# Side-chain preferences of a minibinder against a Rhodococcus DUF4440 domain-containing protein

Target sequence: MTGHPTELDDTGYRTGFLEAERARLVAMADGDLNTLDALIADSALYIHSSGEIDTKREYLAKLATGQFRYATVTADDPHVTALESAIALSYIMHADLIFPTGPRRIHARATAIWRRYDDGIRLELFQSTPMPAER

Starting binder sequence: SAARLVERYFDDPGALANNPEDLRRVINFAAILDALAERARRELGGDDARLSVDEFRRAKRRADRLLDRVALHFV

The predicted pose of the binder on its target:
Amino acid sequence: MTGHPTELDDTGYRTGFLEAERARLVAMADGDLNTLDALIADSALYIHSSGEIDTKREYLAKLATGQFRYATVTADDPHVTALESAIALSYIMHADLIFPTGPRRIHARATAIWRRYDDGIRLELFQSTPMPAER
Amino acid sequence: SAARLVERYFDDPGALANNPEDLRRVINFAAILDALAERARRELGGDDARLSVDEFRRAKRRADRLLDRVALHFV
């Protein structure tokens, strides 16, 4: 393949991080707290669309209460910025949260920072900003 | 009462998002209001039904506005 200084390692590097973010969103929708625990760094900060910041432990505790669950979580229009041993991933998040009183739909511009650790890659920072509902 | 919980948290949705017991109570309250409005519609006549349904729906909208902002604390 001519002209790609993109080594297979570089392509595999970006693909690995994108696959990890998609796995995190699937785990959210599946309510798979064990997978989320494995994908999120112990030092991670989770900044919600409200602006509130949670530690990993606080975030997982919210999900464990069972007061709601994610029905679907998808990522549209992803953009990847490669960093040393990390990436910044930006996308449009569509999240349907299921409450006993019915679904609540949230659209947000999301940024996820993933880092490589000795034993795998983990989410280090997440932040979302709410977006206006589409028609 | 659960209506008082809605008013207590209305301007502090983050506190409600971080209190699972009170959150459960507000969610259950919102669900009960739908059932009460439907029962009033079936069992009361005329203006009495309309007034009761309007009151329950108003309370439901208030609770839902709070829960919508609480939901932003989970995304």

The site on this DUF4440 protein combines hydrophobic residues (Phe68, Leu97, Phe99, Pro100, Ile106) with polar ones (Ser49, Ser50, Glu52, Gln67, Arg104). The 75-residue binder meets it mainly through helix 3, the end of helix 4 and the terminal Val75. All structures and binding outcomes here are computational predictions, not measurements. Each candidate carries one or two swaps in the binder and is compared with the template, the best design up to that point.

## The binder's C-terminal segment

The first candidate changes Asp64 to Asn and Ala71 to His. Asp64 forms a salt bridge with target Arg104, and Ala71 rests against target Phe99. The pair is predicted to be severely damaging, and the binder has no reliable placement. Asn removes the charge that pairs with arginine, while His may be too large for its space, so either could be responsible.

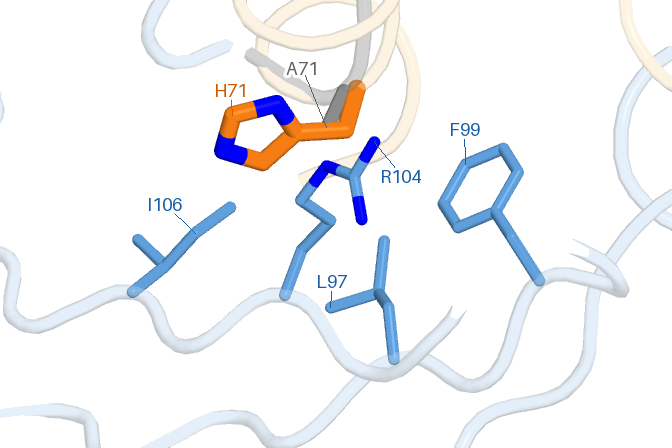
Ala71 to His, with the old side chain in gray, the new one in orange, and target Leu97, Phe99, Arg104 and Ile106 in blue. In every panel, a dashed line is a polar contact in that particular model; the description keeps to bonds found in a majority of the models.

Next come His73 to Leu and Val75 to Trp. His73 hydrogen-bonds to target Ser50 and Glu52, and Val75 lies against target Leu97 and Ile106. The modelled interface deteriorates sharply, leaving no dependable binding mode. Leu cannot replace histidine's side-chain hydrogen bonds and Trp may overfill the valine's place, but the effects are not separated.

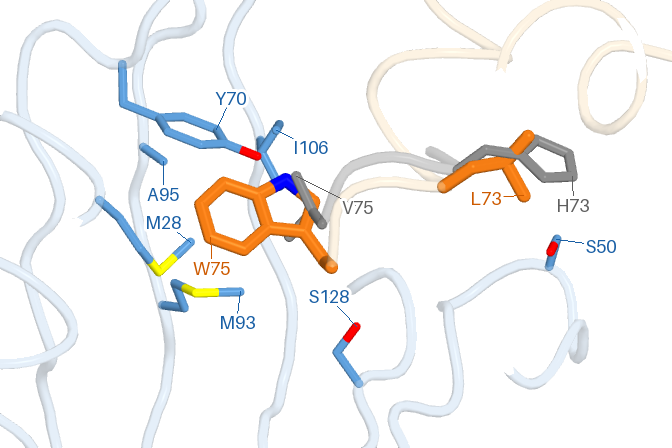
Val75 to Trp and His73 to Leu, with target residues including Ser50, Tyr70, Met93 and Ile106.

Ala71 to Arg is then paired with Leu72 to Ala. Ala71 touches target Phe99, while Leu72 contacts target Ser49, Ser50 and Ile106 and makes backbone hydrogen bonds with both serines. This candidate is predicted to bind far worse, and the starting design remains the template. With its position on the target uncertain, the plausible causes are a bulky charge beside an aromatic ring and the loss of leucine packing.

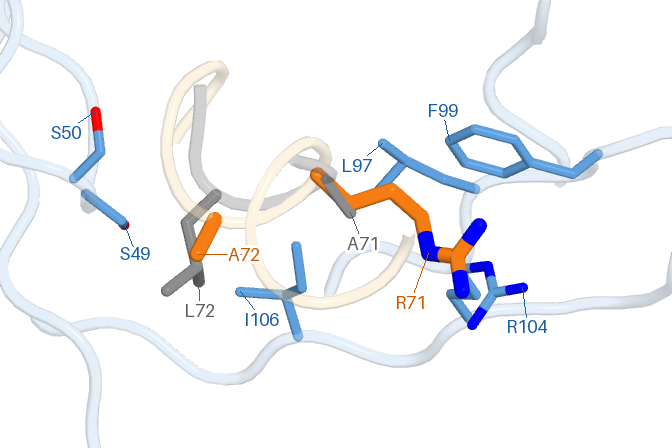
Leu72 to Ala and Ala71 to Arg, laid onto the template's pose near target Ser49, Ser50, Phe99 and Ile106.

## Helix 3 and the body of helix 4

Another candidate combines Leu23 to Phe with Leu51 to Gly. Leu23, in helix 3, touches target Gln67, whereas Leu51, in helix 4, has no lasting target contact. The result is far superior by the score and becomes the template, carrying both swaps forward.

Phe23 contacts both Gln67 and Phe99 of the target. In addition, binder Ala17 gains a backbone hydrogen bond to target Gln67, binder Pro20 reaches the same glutamine, and binder Ile27 reaches target Thr101. The larger ring probably helps by bridging two target loops, although a contribution from Gly51 cannot be excluded.

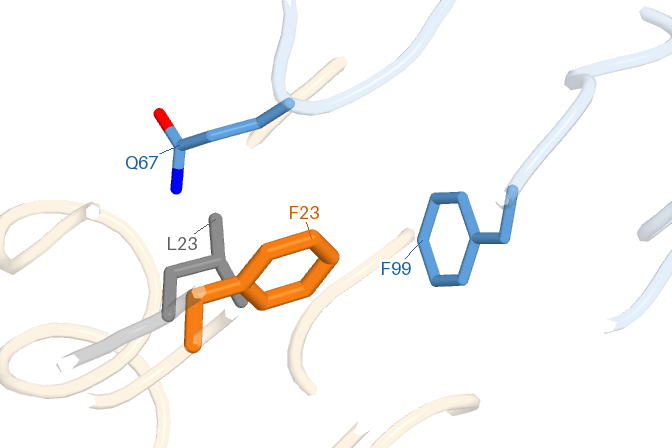
Leu23 to Phe, with target Gln67 and Phe99.

Phe56 to Tyr and Arg65 to Gln alter helix 4 residues that make no persistent contact with the target. They are predicted to be tolerated, with no clear gain, and are not kept. Neither new side chain engages the target, which likely explains the result, although binder Phe74 picks up target Leu97.

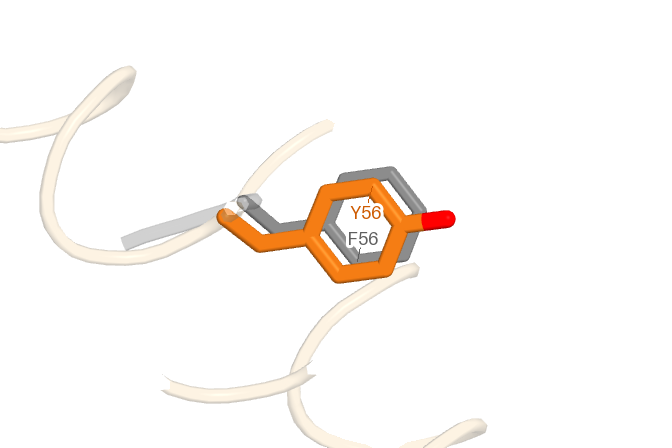
Phe56 to Tyr, with no target residue near enough to draw.

Ile27 to Leu changes a residue that sits against target Phe99, Pro100 and Thr101. Predicted binding is worse. Leu27 loses target Thr101, and binder Ala17, Pro20 and Phe74 all lose target Gln67, while binder Val75 gains a backbone hydrogen bond to target Ser128. Because Ile and Leu are isomers, the position of the branch appears to matter for how helix 3 seats.

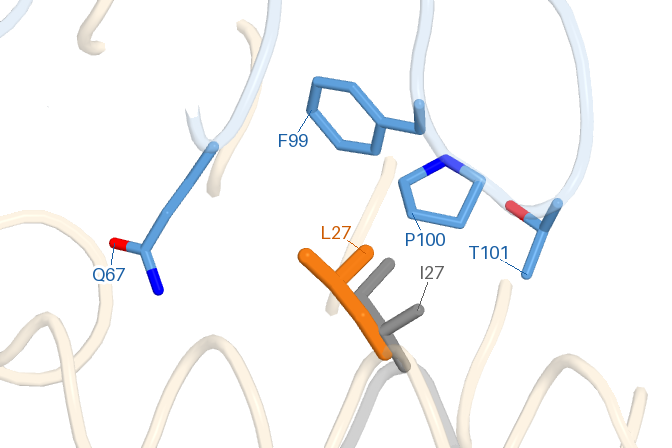
Ile27 to Leu, with target Gln67, Phe99, Pro100 and Thr101.

## The start of helix 3 and the end of helix 4

Pro20 to Ser is tried with Phe74 to Leu. Pro20 touches target Thr65 and Gln67, and Phe74 lies among target Lys62, Gln67, Phe68 and Phe99. The modelled interface deteriorates. Ser20 only grazes its partners, and Leu74 loses target Lys62 and Gln67 while gaining Leu97 and keeping its backbone hydrogen bond to target Tyr70. Reduced packing at either position could account for the decline.

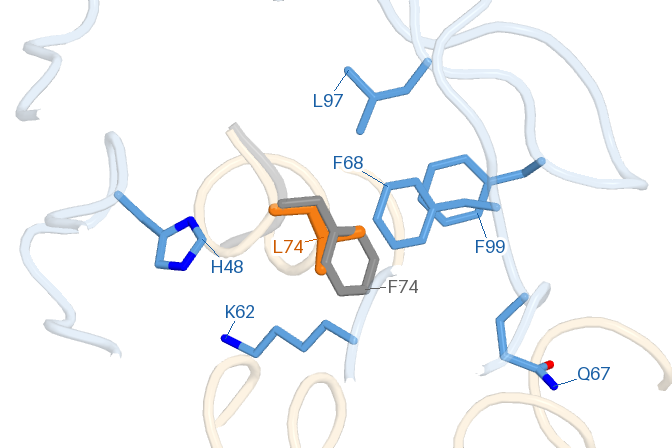
Phe74 to Leu, with target His48, Lys62, Gln67, Phe68, Leu97 and Phe99.

Leu72 to Ser, made alone, replaces the side chain that meets target Ser49, Ser50 and Ile106. The candidate is inferior by the score. Ser72 preserves the backbone pairing with both serines but no longer packs against target Ser49 or Ile106, suggesting that this position needs hydrophobic bulk as well as its backbone bonds.

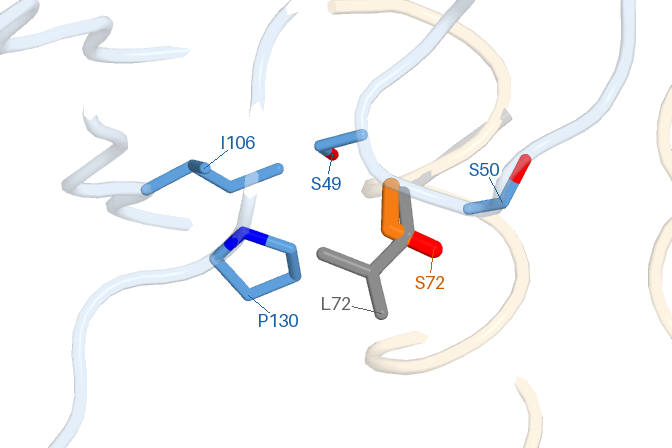
Leu72 to Ser, with target Ser49, Ser50, Ile106 and Pro130.

## Around the target's Gln67 loop and the binder's periphery

The following swaps are Asn19 to Asp and Ala49 to Ser. Asn19, in a loop, brushes target Gln67, and Ala49, in helix 4, has no stable partner on the target. Predicted binding is essentially unchanged, so the template stays. The contacts are also the same, as might be expected for peripheral positions.

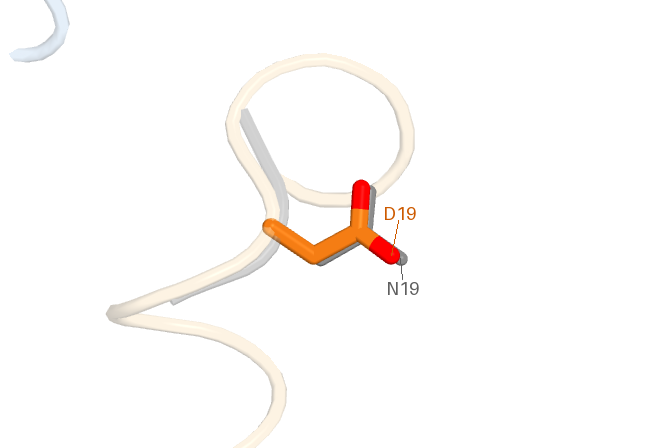
Asn19 to Asp, with no target residue within drawing range.

Phe23 to Leu is combined with Lys60 to Arg. Phe23 spans target Gln67 and Phe99, while Lys60, in helix 4, makes no sustained target contact. This candidate is predicted to bind worse. Arg60 gains a hydrogen bond to the backbone of target Thr101, but Leu23 loses target Phe99. The contacts that binder Ala17, Pro20 and Ile27 acquired alongside Phe23 also vanish, even though Gly51 remains. This points to the ring as their support, though Arg60 prevents a clean comparison.

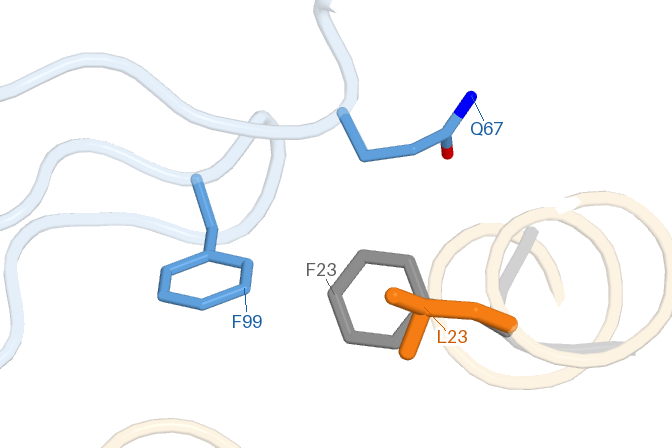
Phe23 to Leu, with target Gln67 and Phe99.

Asp48 to Pro affects a helix 4 residue outside the contact surface. The swap is predicted to be tolerated, without benefit, and is not retained. Pro48 likewise stays off the target. Proline often disrupts helices, but any distortion here apparently does not reach the interface.

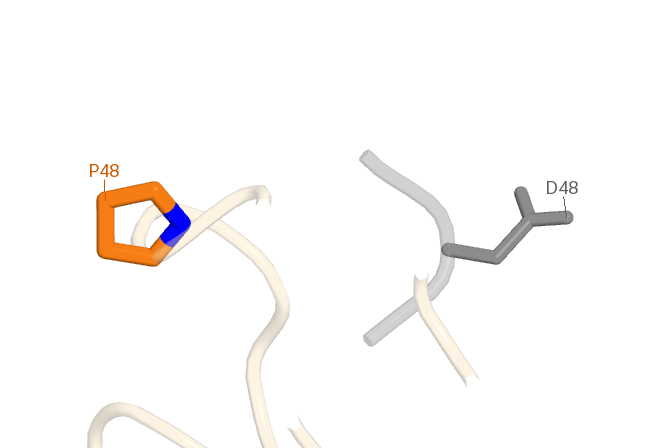
Asp48 to Pro, with the old binder laid onto the new pose and no target residue close enough to show.

Asn19 to Ser revisits the loop residue that skims target Gln67. The candidate is about level with the template, which is retained. Ser19 makes similarly faint contact, consistent with a position that contributes little as Asn, Asp or Ser.

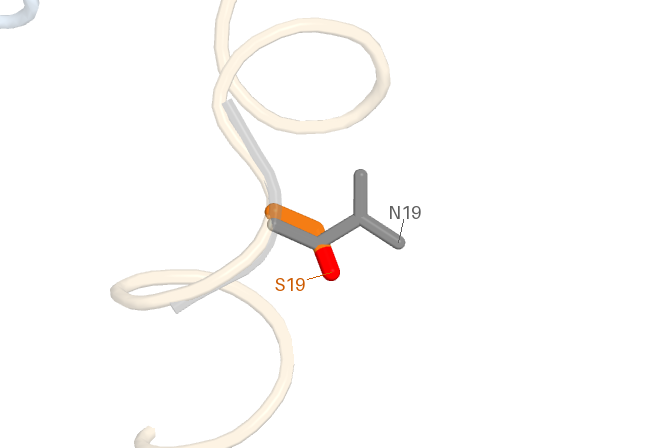
Asn19 to Ser, with no target residue near enough to appear.

Phe23 to Tyr adds a hydroxyl to the ring lying against target Gln67 and Phe99. The swap is predicted to be damaging. Tyr23 keeps both partners and adds a hydrogen bond to the glutamine's backbone, yet binder Pro20 loses target Thr65, binder Ile27 loses target Thr101, and binder Asp64 loses its backbone hydrogen bond to target Arg104. Accommodating the hydroxyl may shift the binder at a cost greater than the new bond repays.

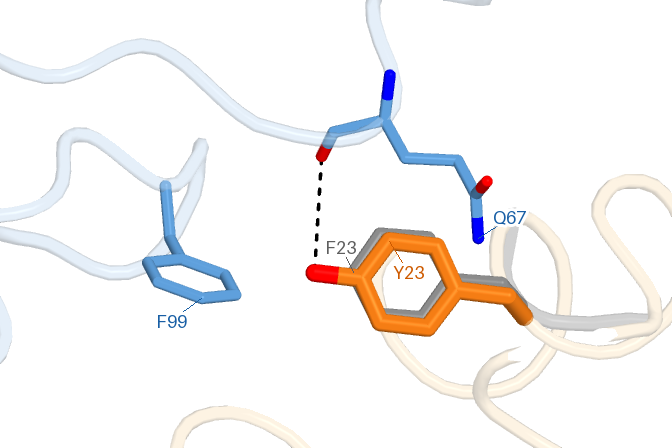
Phe23 to Tyr, with target Gln67 and Phe99.

## The target's Phe99 to Thr101 loop and adjoining strands

Ala31 to Leu enlarges a helix 3 residue that scarcely reaches target Thr101. The modelled interface improves, and this candidate becomes the template. Leu31 packs against that threonine, probably filling a gap left by alanine. Binder Phe74 also gains target Leu97, but this contact appears in neutral and inferior candidates too, making it a less likely explanation.

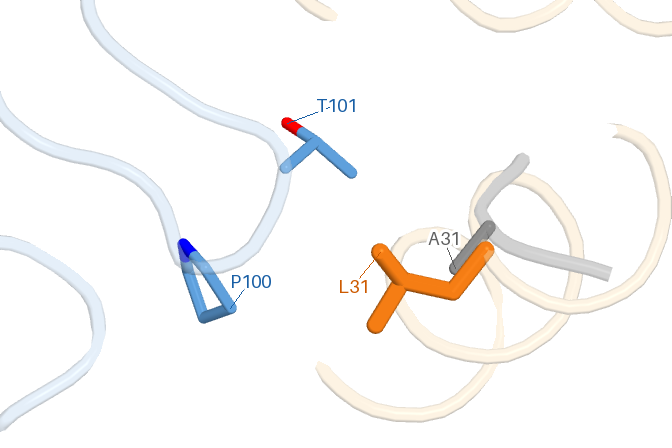
Ala31 to Leu, with target Pro100 and Thr101.

Ile27 to Leu is now paired with Val75 to Arg. Ile27 lies along target Phe99, Pro100 and Thr101, and Val75 sits among target Ala95, Leu97 and Ile106. The candidate is far inferior by the score and yields no trustworthy complex. Leu27 is unfavorable alone in the previous template, and a long charged side chain on a hydrophobic patch plausibly adds to the harm.

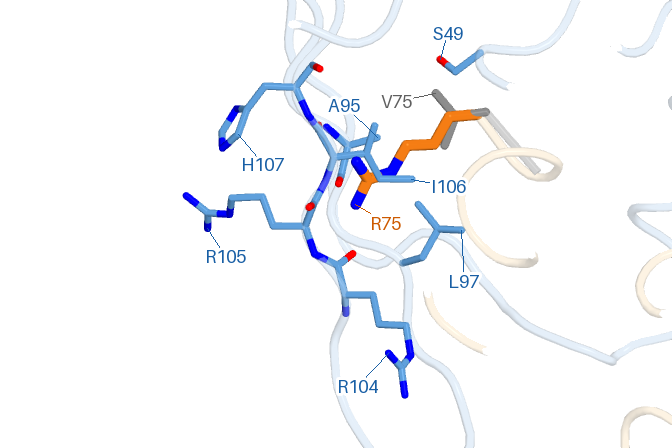
Val75 to Arg, laid onto the template's pose near target residues including Ala95, Leu97, Arg104 and Ile106.

Phe23 to Leu and Ile27 to Ser change two residues that share target Phe99. Phe23 also touches target Gln67, and Ile27 touches target Pro100 and Thr101. Binding is predicted to be much worse. Leu23 retains only target Gln67 and Ser27 only target Pro100, and binder Leu67 also loses target Phe99. The hydrophobic cluster around that ring appears to come apart.

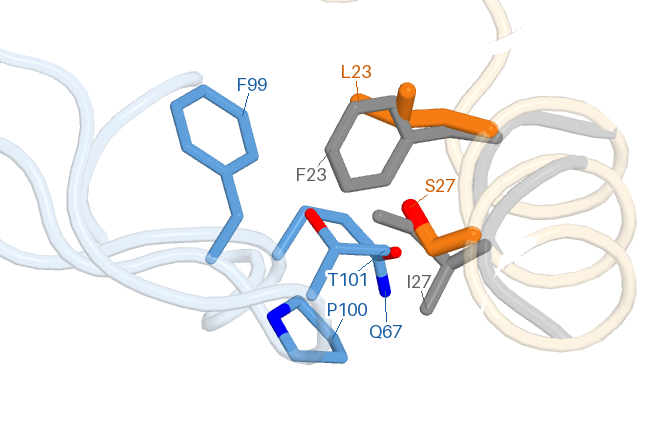
Ile27 to Ser and Phe23 to Leu, with target Gln67, Phe99, Pro100 and Thr101.

## The whole interface

The best design carries Leu23 to Phe, Ala31 to Leu and Leu51 to Gly. It has a confidently modelled interface and is predicted to bind far better than the starting design.

Final binder sequence: SAARLVERYFDDPGALANNPEDFRRVINFALILDALAERARRELGGDDARGSVDEFRRAKRRADRLLDRVALHFV

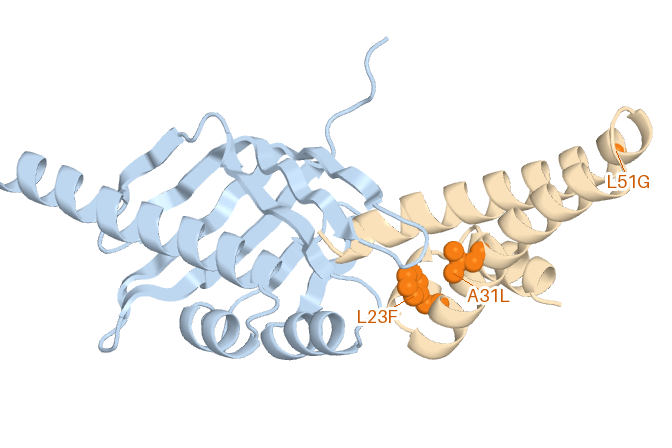
The final complex, with the target in pale blue, the binder in pale orange and side chains that differ from the start as orange spheres.

The predictions favor a hydrophobic face on binder helix 3: Phe at 23 to bridge target Gln67 and Phe99, Ile at 27 along the target's Phe99 loop, and Leu at 31 against target Thr101. They also favor Leu over Ser at 72, against target Ile106.

Other preferences rest on paired swaps and are less certain. They support keeping the binder's Pro20, a small residue at 71, a hydrogen-bonding His73 toward target Ser50 and Glu52, an aromatic Phe74 and a compact hydrophobic Val75. Binder Asp64 and the untested Asp68 supply acidic partners for target Arg104. Binder positions 19, 48, 49, 56 and 65 tolerate the swaps tried.

The predictions argue against bulky or charged residues at 71 and 75, against shrinking the side chains around target Phe99, and against even the conservative Tyr at 23 or Leu at 27.